Researcher: The target is the AP complex subunit sigma from Bilateria: MIKAILIFNNHGKPRLSKFYEHYSEDTEQQIIRETFHLVSKRDENVCNFLEGGMLIGGSDNKLIYRHYATLYFVFCVDSSESELGILDLIQVFVETLDKCFENVCELDLIFHVDKVHNILAEMVMGGMVLETNMNEIITQVDAQNKMEKSEVRIFDHENSQSPSYI

The starting minibinder is: PTRGEMLLFNFMRIMLVREGVSEEDAVRLANEFMERYIRLAKGRKLTPSVVKSIIKKVANEMGNPALLEIVSEDYDEALNQLIRRMLQ

Computed backbone of the complex, before any changes:
């Protein structure tokens, strides 16, 4: 079972956090800090997989991650998950992001975190791998995005005559 | 507001919320930031270095701790990416 999915920048700032088990906000923040500490201490050019007794459950939990230039993609999983299978899943996730954002970067995660969560929701449900076909993931995400509303206009927040609808 | 100004406003609002500012205060602070930014950018040729210097200058003038964090070295990669999109 996948227990959490975390994305960090090179300075340890979380860009995405998804927990598939319930934790308090304080525990979630502690897991986030400890996870970055563990993955950032490794050789920066090695595609890594770690075993660790983390705050996320017992000694059977694993951190499986890939480092892509400015971003760490980290999956916390239990012993039921294949390590190579999770590495392949991380690659599918990043390739899907690259296709959706045309070379994904940190700024895309800042502006479009909801779309990234929608991509994850098509891949993983309740900590279980649901879909690994990139084209199917993108099709479902595109269908979902067409139903979403536009944001409110920014500079006329208090005194807008009309533009706030668009 | 121009497309680039919209991008800058949304970046500041989103990052302020992530730095722990309430949604309401983030909108207010981002609006004040943009008013100052637009005033300093008026009539200037906007190169990446000019835009970055104005952003950092406005954050420093406002002195808000969350704004100062957002323009710090820890966010340089995201800030450079933003400026590139503002100017395309």
């Amino acid at each position: 079972m996948i227990k959490a999915i975390l994305i960090f920048n090179n300075h340890g700032k979380p860009r995405l956090s998804k927990f598939y088990e319930h934790y308090s906000e304080d525990t979630e923040q502690q897991i986030i800090r400890e996870t970055f500490h563990l993955v950032s201490k490794r050789d920066e050019n090695v595609c890594n997989f770690l075993e660790g007794g983390m705050l996320i459950g017992g000694s059977d939990n694993k951190l499986i991650y890939r480092h892509y230039a400015t971003l760490y993609f980290v999956f916390c999983v239990d012993s039921s998950e294949s390590e190579l299978g999770i590495l392949d899943l991380i690659q599918v996730f990043v390739e899907t992001l690259d296709k959706c954002f045309e070379n994904v970067c940190e700024l895309d995660l800042i502006f479009h975190v909801d779309k990234v969560h929608n991509i994850l929701a098509e891949m993983v449900m309740g900590g279980m791998v649901l879909e690994t076909n990139m084209n199917e993931i993108i099709t479902q995400v595109d269908a979902q995005n067409k139903m979403e509303k536009s944001e409110v206009r920014i500079f006329d927040h208090e005194n807008s005559q009309s533009p706030s609808y668009i | 507001p121009t497309r680039g100004e919209m991008l800058l406003f949304n970046f500041m609002r989103i990052m302020l919320v992530r730095e722990g500012v309430s949604e309401e205060d983030a909108v207010r602070l981002a609006n004040e930031f943009m008013e100052r930014y637009i005033r300093l950018a008026k009539g200037r040729k906007l190169t990446p270095s000019v835009v970055k210097s104005i952003i950092k200058k406005v954050a420093n003038e406002m002195g808000n701790p969350a704004l100062l964090e957002i323009v710090s070295e820890d966010y340089d990669e995201a800030l450079n990416q933003l400026i590139r999109r503002m100017l395309q």

Modeller: All structures and binding effects discussed here are computed predictions, not measurements.

Researcher: The first trial makes M15R in the binder's helix 1. What happens?

Modeller: It brings a large predicted loss, so the starting design remains the baseline. Binder Met15 rests against target Ile110, whereas the variant has no reliable bound position. A charged arginine probably suits that hydrophobic surface poorly.

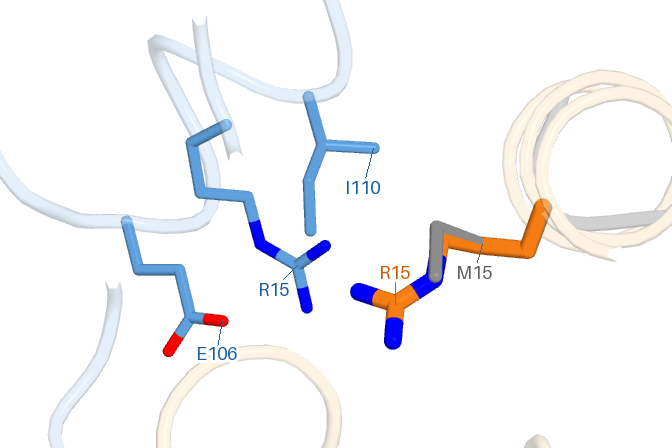
M15R is overlaid on the earlier pose near target Arg15, Glu106 and Ile110, with the old side chain gray, the new one orange and target residues blue. In every panel, a dashed line is a polar contact in that particular model; a bond that most other predictions lack is treated as absent in the text.

Researcher: What about R18Q in helix 1 with I38V in helix 2?

Modeller: The pair comes out far ahead in the prediction and becomes the baseline. Binder Arg18 touches target Ile110 and hydrogen-bonds to the backbones of Leu109 and Ile110, but sits near the target's likewise positive Arg15. Neutral Gln18 gives up those contacts and only grazes that arginine. Binder Val38 meets target Tyr165, where Ile38 has no lasting contact, and binder Glu5 gains a hydrogen bond to the same tyrosine. Both reduced repulsion and the new contacts may help, so neither mutation gets sole credit.

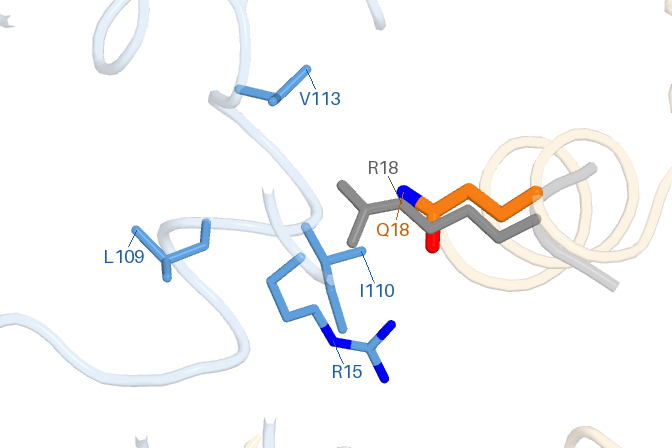
R18Q is shown with target Arg15, Leu109, Ile110 and Val113.

Researcher: How do G4A and Q18R, both in helix 1, fare?

Modeller: They underperform in silico and are dropped. Neither glycine nor alanine at binder position 4 holds a target contact. Binder Arg18 recovers its old contacts, along with its closeness to target Arg15. That fits charge repulsion, though G4A could also contribute.

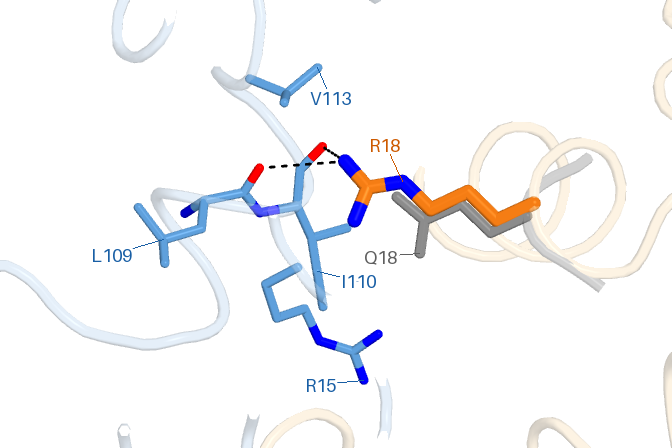
Q18R is shown with target Arg15, Leu109, Ile110 and Val113.

Researcher: And E35D with L40K, in helix 2?

Modeller: The prediction is about level, so the baseline stays. Binder Glu35 lies against target Tyr165, a contact the shorter aspartate loses, and binder position 40 engages nothing on the target either way. Binder Phe9 and Arg13 also leave target Gln161, and binder Asn31 loses its hydrogen bond to the backbone of target Ser164, with no evident net cost.

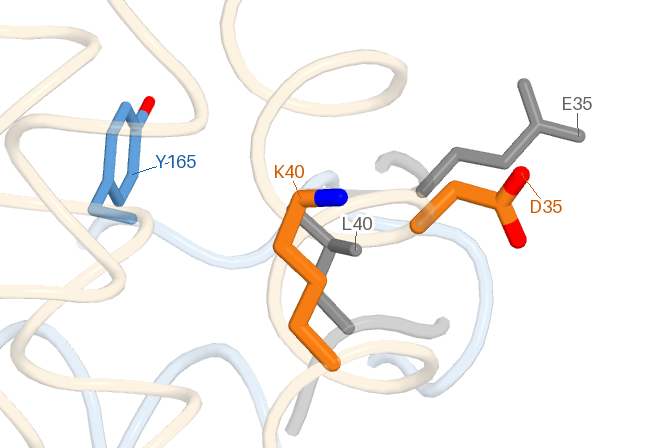
E35D and L40K appear with target Tyr165.

Researcher: What does L40K do alone?

Modeller: Predicted binding is essentially unchanged, and the mutation is not kept. Neither side chain makes a lasting target contact, which may explain why adding a charge here is tolerated.

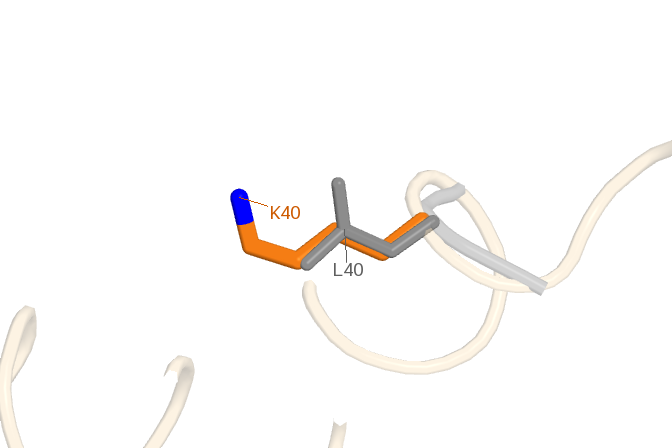
L40K is shown with no target residue near enough to draw.

Researcher: And E35D alone?

Modeller: It roughly ties in silico, leaving the baseline in place. Shortening the side chain preserves its charge but again removes the contact with target Tyr165, so that particular contact seems dispensable.

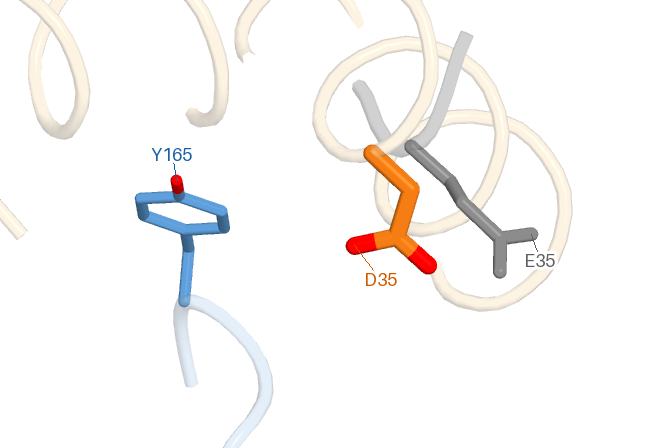
E35D appears with target Tyr165.

Researcher: What comes of E5L in helix 1?

Modeller: It is predicted to impair binding and is discarded. Binder Glu5 hydrogen-bonds to target Tyr165. Leucine lies against that residue and bonds to it through the binder's backbone instead. Meanwhile, binder Asn31 loses its bond to the tyrosine's backbone, and binder Val38 loses contact too. Glutamate may hold the tyrosine where helix 2 can reach it.

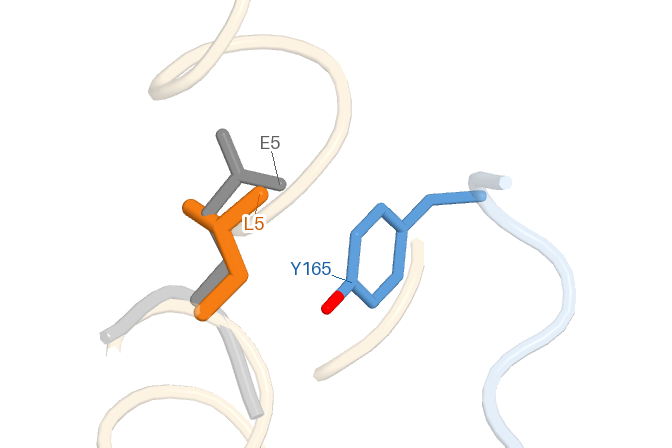
E5L is shown beside target Tyr165.

Researcher: How does N31W in helix 2 compare?

Modeller: It falls far behind in the prediction, so asparagine stays. Binder Asn31 sits against target Ser164, hydrogen-bonding to it and to the backbones of Ser164 and Tyr165. Tryptophan trades this network for packing against Tyr165. Binder Phe9 also gains contact with that tyrosine, but binder Glu5 loses its bond there, and binder Phe9 and Arg13 leave target Gln161. The bulky ring apparently cannot replace a small polar amide.

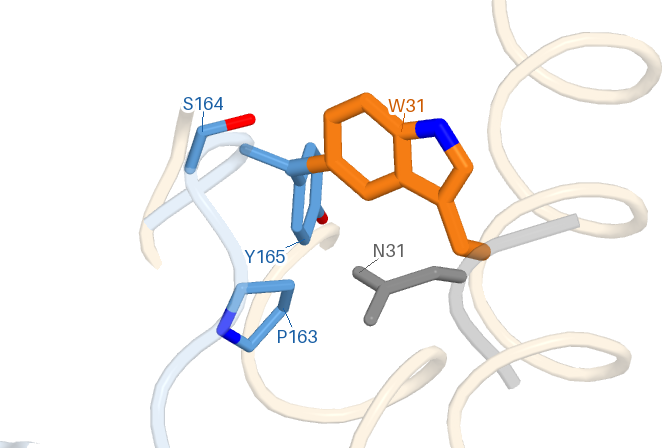
N31W appears with target Pro163, Ser164 and Tyr165.

Researcher: What about P1Y at the binder's N-terminus with L82V in helix 5?

Modeller: The predicted loss is large, and neither is kept. In the baseline, binder Pro1 touches target Tyr165 and Ile166, while binder Leu82 nestles against target Leu107 and Phe111. The variant cannot be placed with confidence. Valine may be too short for that hydrophobic patch, or tyrosine too bulky at the terminus.

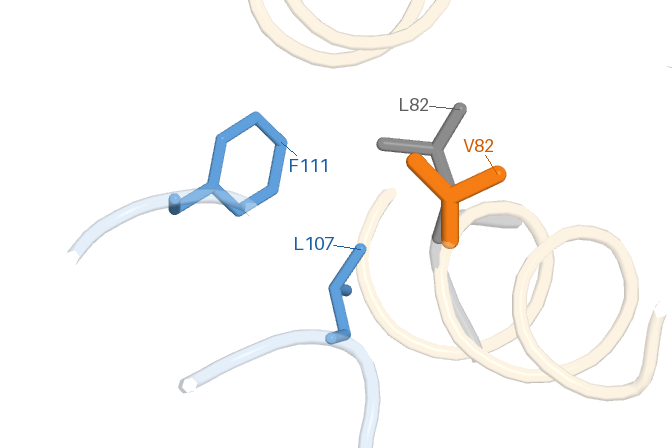
L82V is shown with target Leu107 and Phe111.

Researcher: And M6R in helix 1 with A78G in helix 5?

Modeller: Together they underperform badly in silico, so the baseline stands. Binder Met6 contacts target Pro163, and binder Ala78 contacts target Glu106, but no dependable pose emerges for the variant. Arginine puts charge into a nonpolar contact, and glycine tends to loosen helices. Either could be responsible.

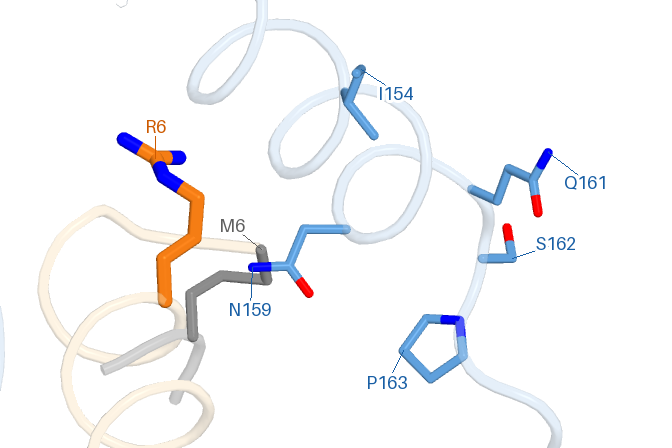
M6R appears with target Ile154, Asn159, Gln161, Ser162 and Pro163.

Researcher: What follows from F11P and Q18M in helix 1?

Modeller: They are predicted to impair binding severely and are set aside. Binder Phe11 fits against target Leu107, Ile110 and Phe111, while binder Gln18 only brushes target Arg15. The variant's placement is uncertain. Proline removes the aromatic ring and can break the helix, a plausible cause, although its effect is not separated from that of Q18M.

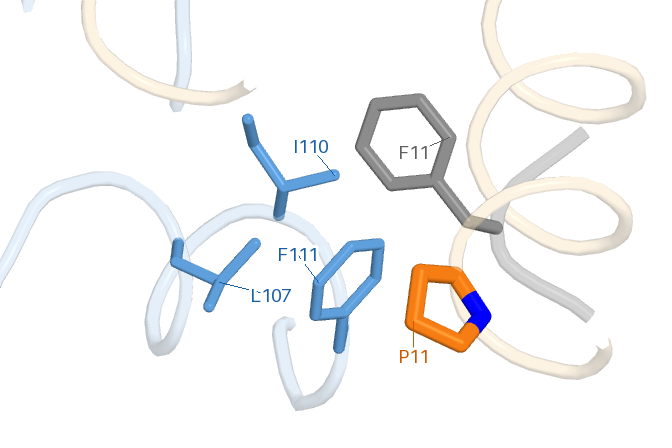
F11P is shown with target Leu107, Ile110 and Phe111.

Researcher: How about P1V at the N-terminus with N31H in helix 2?

Modeller: This pair comes out behind in the prediction and is not retained. Binder Pro1's contacts with target Tyr165 and Ile166 disappear, as do binder Asn31's hydrogen bonds, and neither replacement settles against the target. Binder Glu5 also loses target Tyr165, and binder Phe9 and Arg13 lose target Gln161. The modelled hold on the target's C-terminal tail seems to loosen, through either mutation or both.

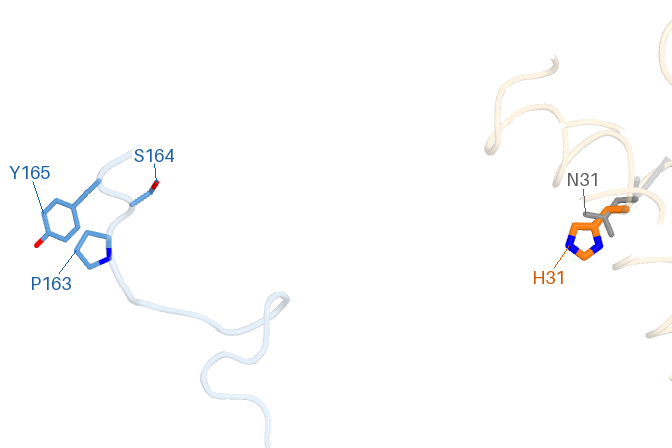
N31H appears with target Pro163, Ser164 and Tyr165.

Researcher: What does N10Q in helix 1 do?

Modeller: It makes little predicted difference, and the baseline is unchanged. Binder Asn10 hydrogen-bonds to the backbone of target Gln161, whereas the longer glutamine merely skims target Phe111. Binder Phe9 and Arg13 lose Gln161 too, and Phe9 leaves target Pro163. These contacts appear to matter little.

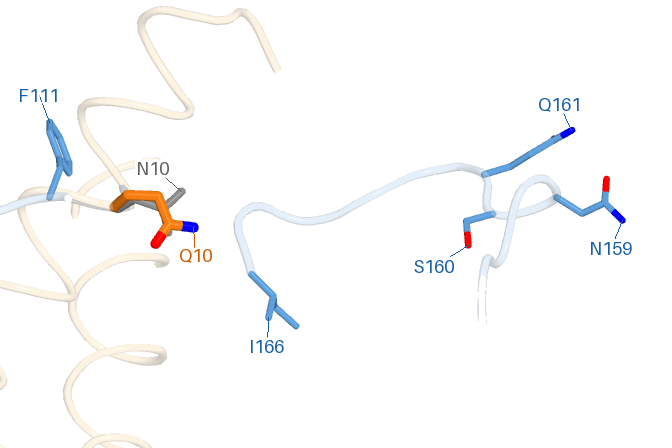
N10Q is shown with target Phe111, Asn159, Ser160, Gln161 and Ile166.

Researcher: And Y75H, in the loop before helix 5?

Modeller: It yields a large predicted gain and becomes the baseline. Binder Tyr75 leans on target Lys13. Histidine keeps that contact and adds a hydrogen bond to target Arg15. The backbone of binder Glu73 also gains a bond to target His11, while binder Phe9 leaves target Gln161. Neutral histidine can accept a hydrogen bond from arginine, and its smaller ring may let the loop sit closer.

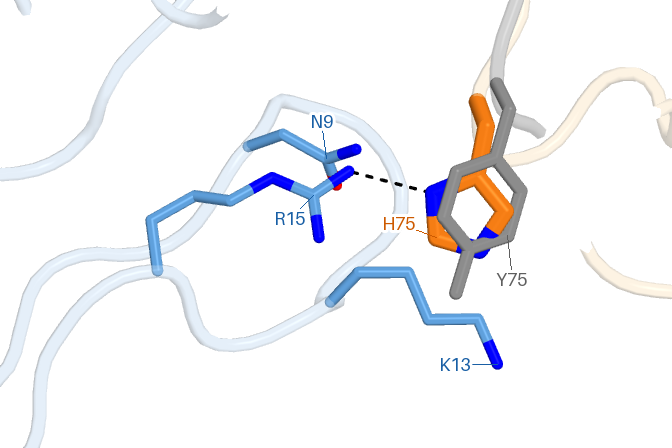
Y75H appears with target Asn9, Lys13 and Arg15.

Researcher: How does E35D in helix 2 fare on this baseline?

Modeller: It comes out about even in the prediction and is not adopted. Here binder Glu35 has no lasting target contact, and aspartate only grazes target Tyr165. Binder Phe9 regains target Gln161 without evident benefit.

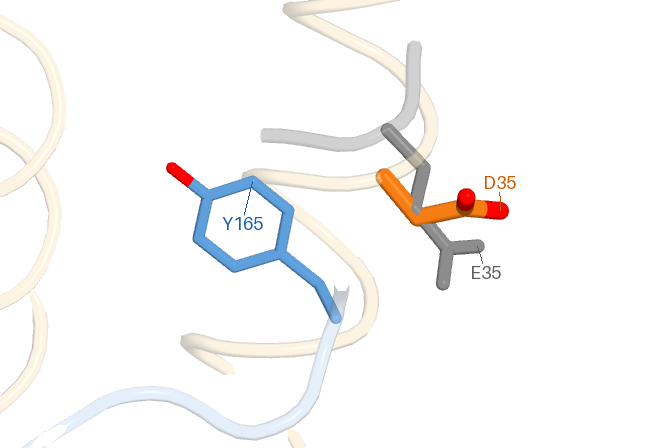
E35D is shown with target Tyr165.

Researcher: Which design is best overall?

Modeller: The one carrying R18Q, I38V and Y75H, which far outperforms the start in silico and has a confidently predicted interface: PTRGEMLLFNFMRIMLVQEGVSEEDAVRLANEFMERYVRLAKGRKLTPSVVKSIIKKVANEMGNPALLEIVSEDHDEALNQLIRRMLQ

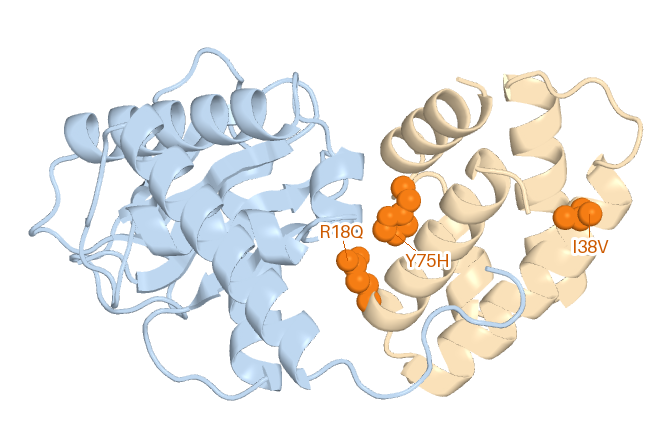
The whole final complex shows the target in pale blue and the binder in pale orange, with side chains that differ from the start as orange spheres.

Researcher: What does this target want from a binder?

Modeller: The predictions favor hydrophobic side chains at binder positions 7, 11, 14, 15 and 82, covering target Leu107, Ile110 and Phe111. Alongside, binder Gln81 bonds to the target's backbone and binder Arg85 pairs with target Asp108, though no trial tests either.

Near target Lys13 and Arg15, they favor histidine at binder position 75 and, on evidence from paired mutations only, neutral glutamine at 18. The binder's acidic Glu69 and Asp74 form salt bridges with that lysine. Around target Tyr165, they favor hydrogen bonding from binder Glu5 and Asn31, amid nonpolar contacts from binder Pro1, Phe9, Met34 and Val38.

Binder positions 10, 35 and 40 tolerate the changes tried. The predictions argue against arginine at 15 and probably 18, leucine at 5 and bulky rings at 31. More tentatively, they discourage shortening binder Leu82 or putting proline or glycine at helical contact positions.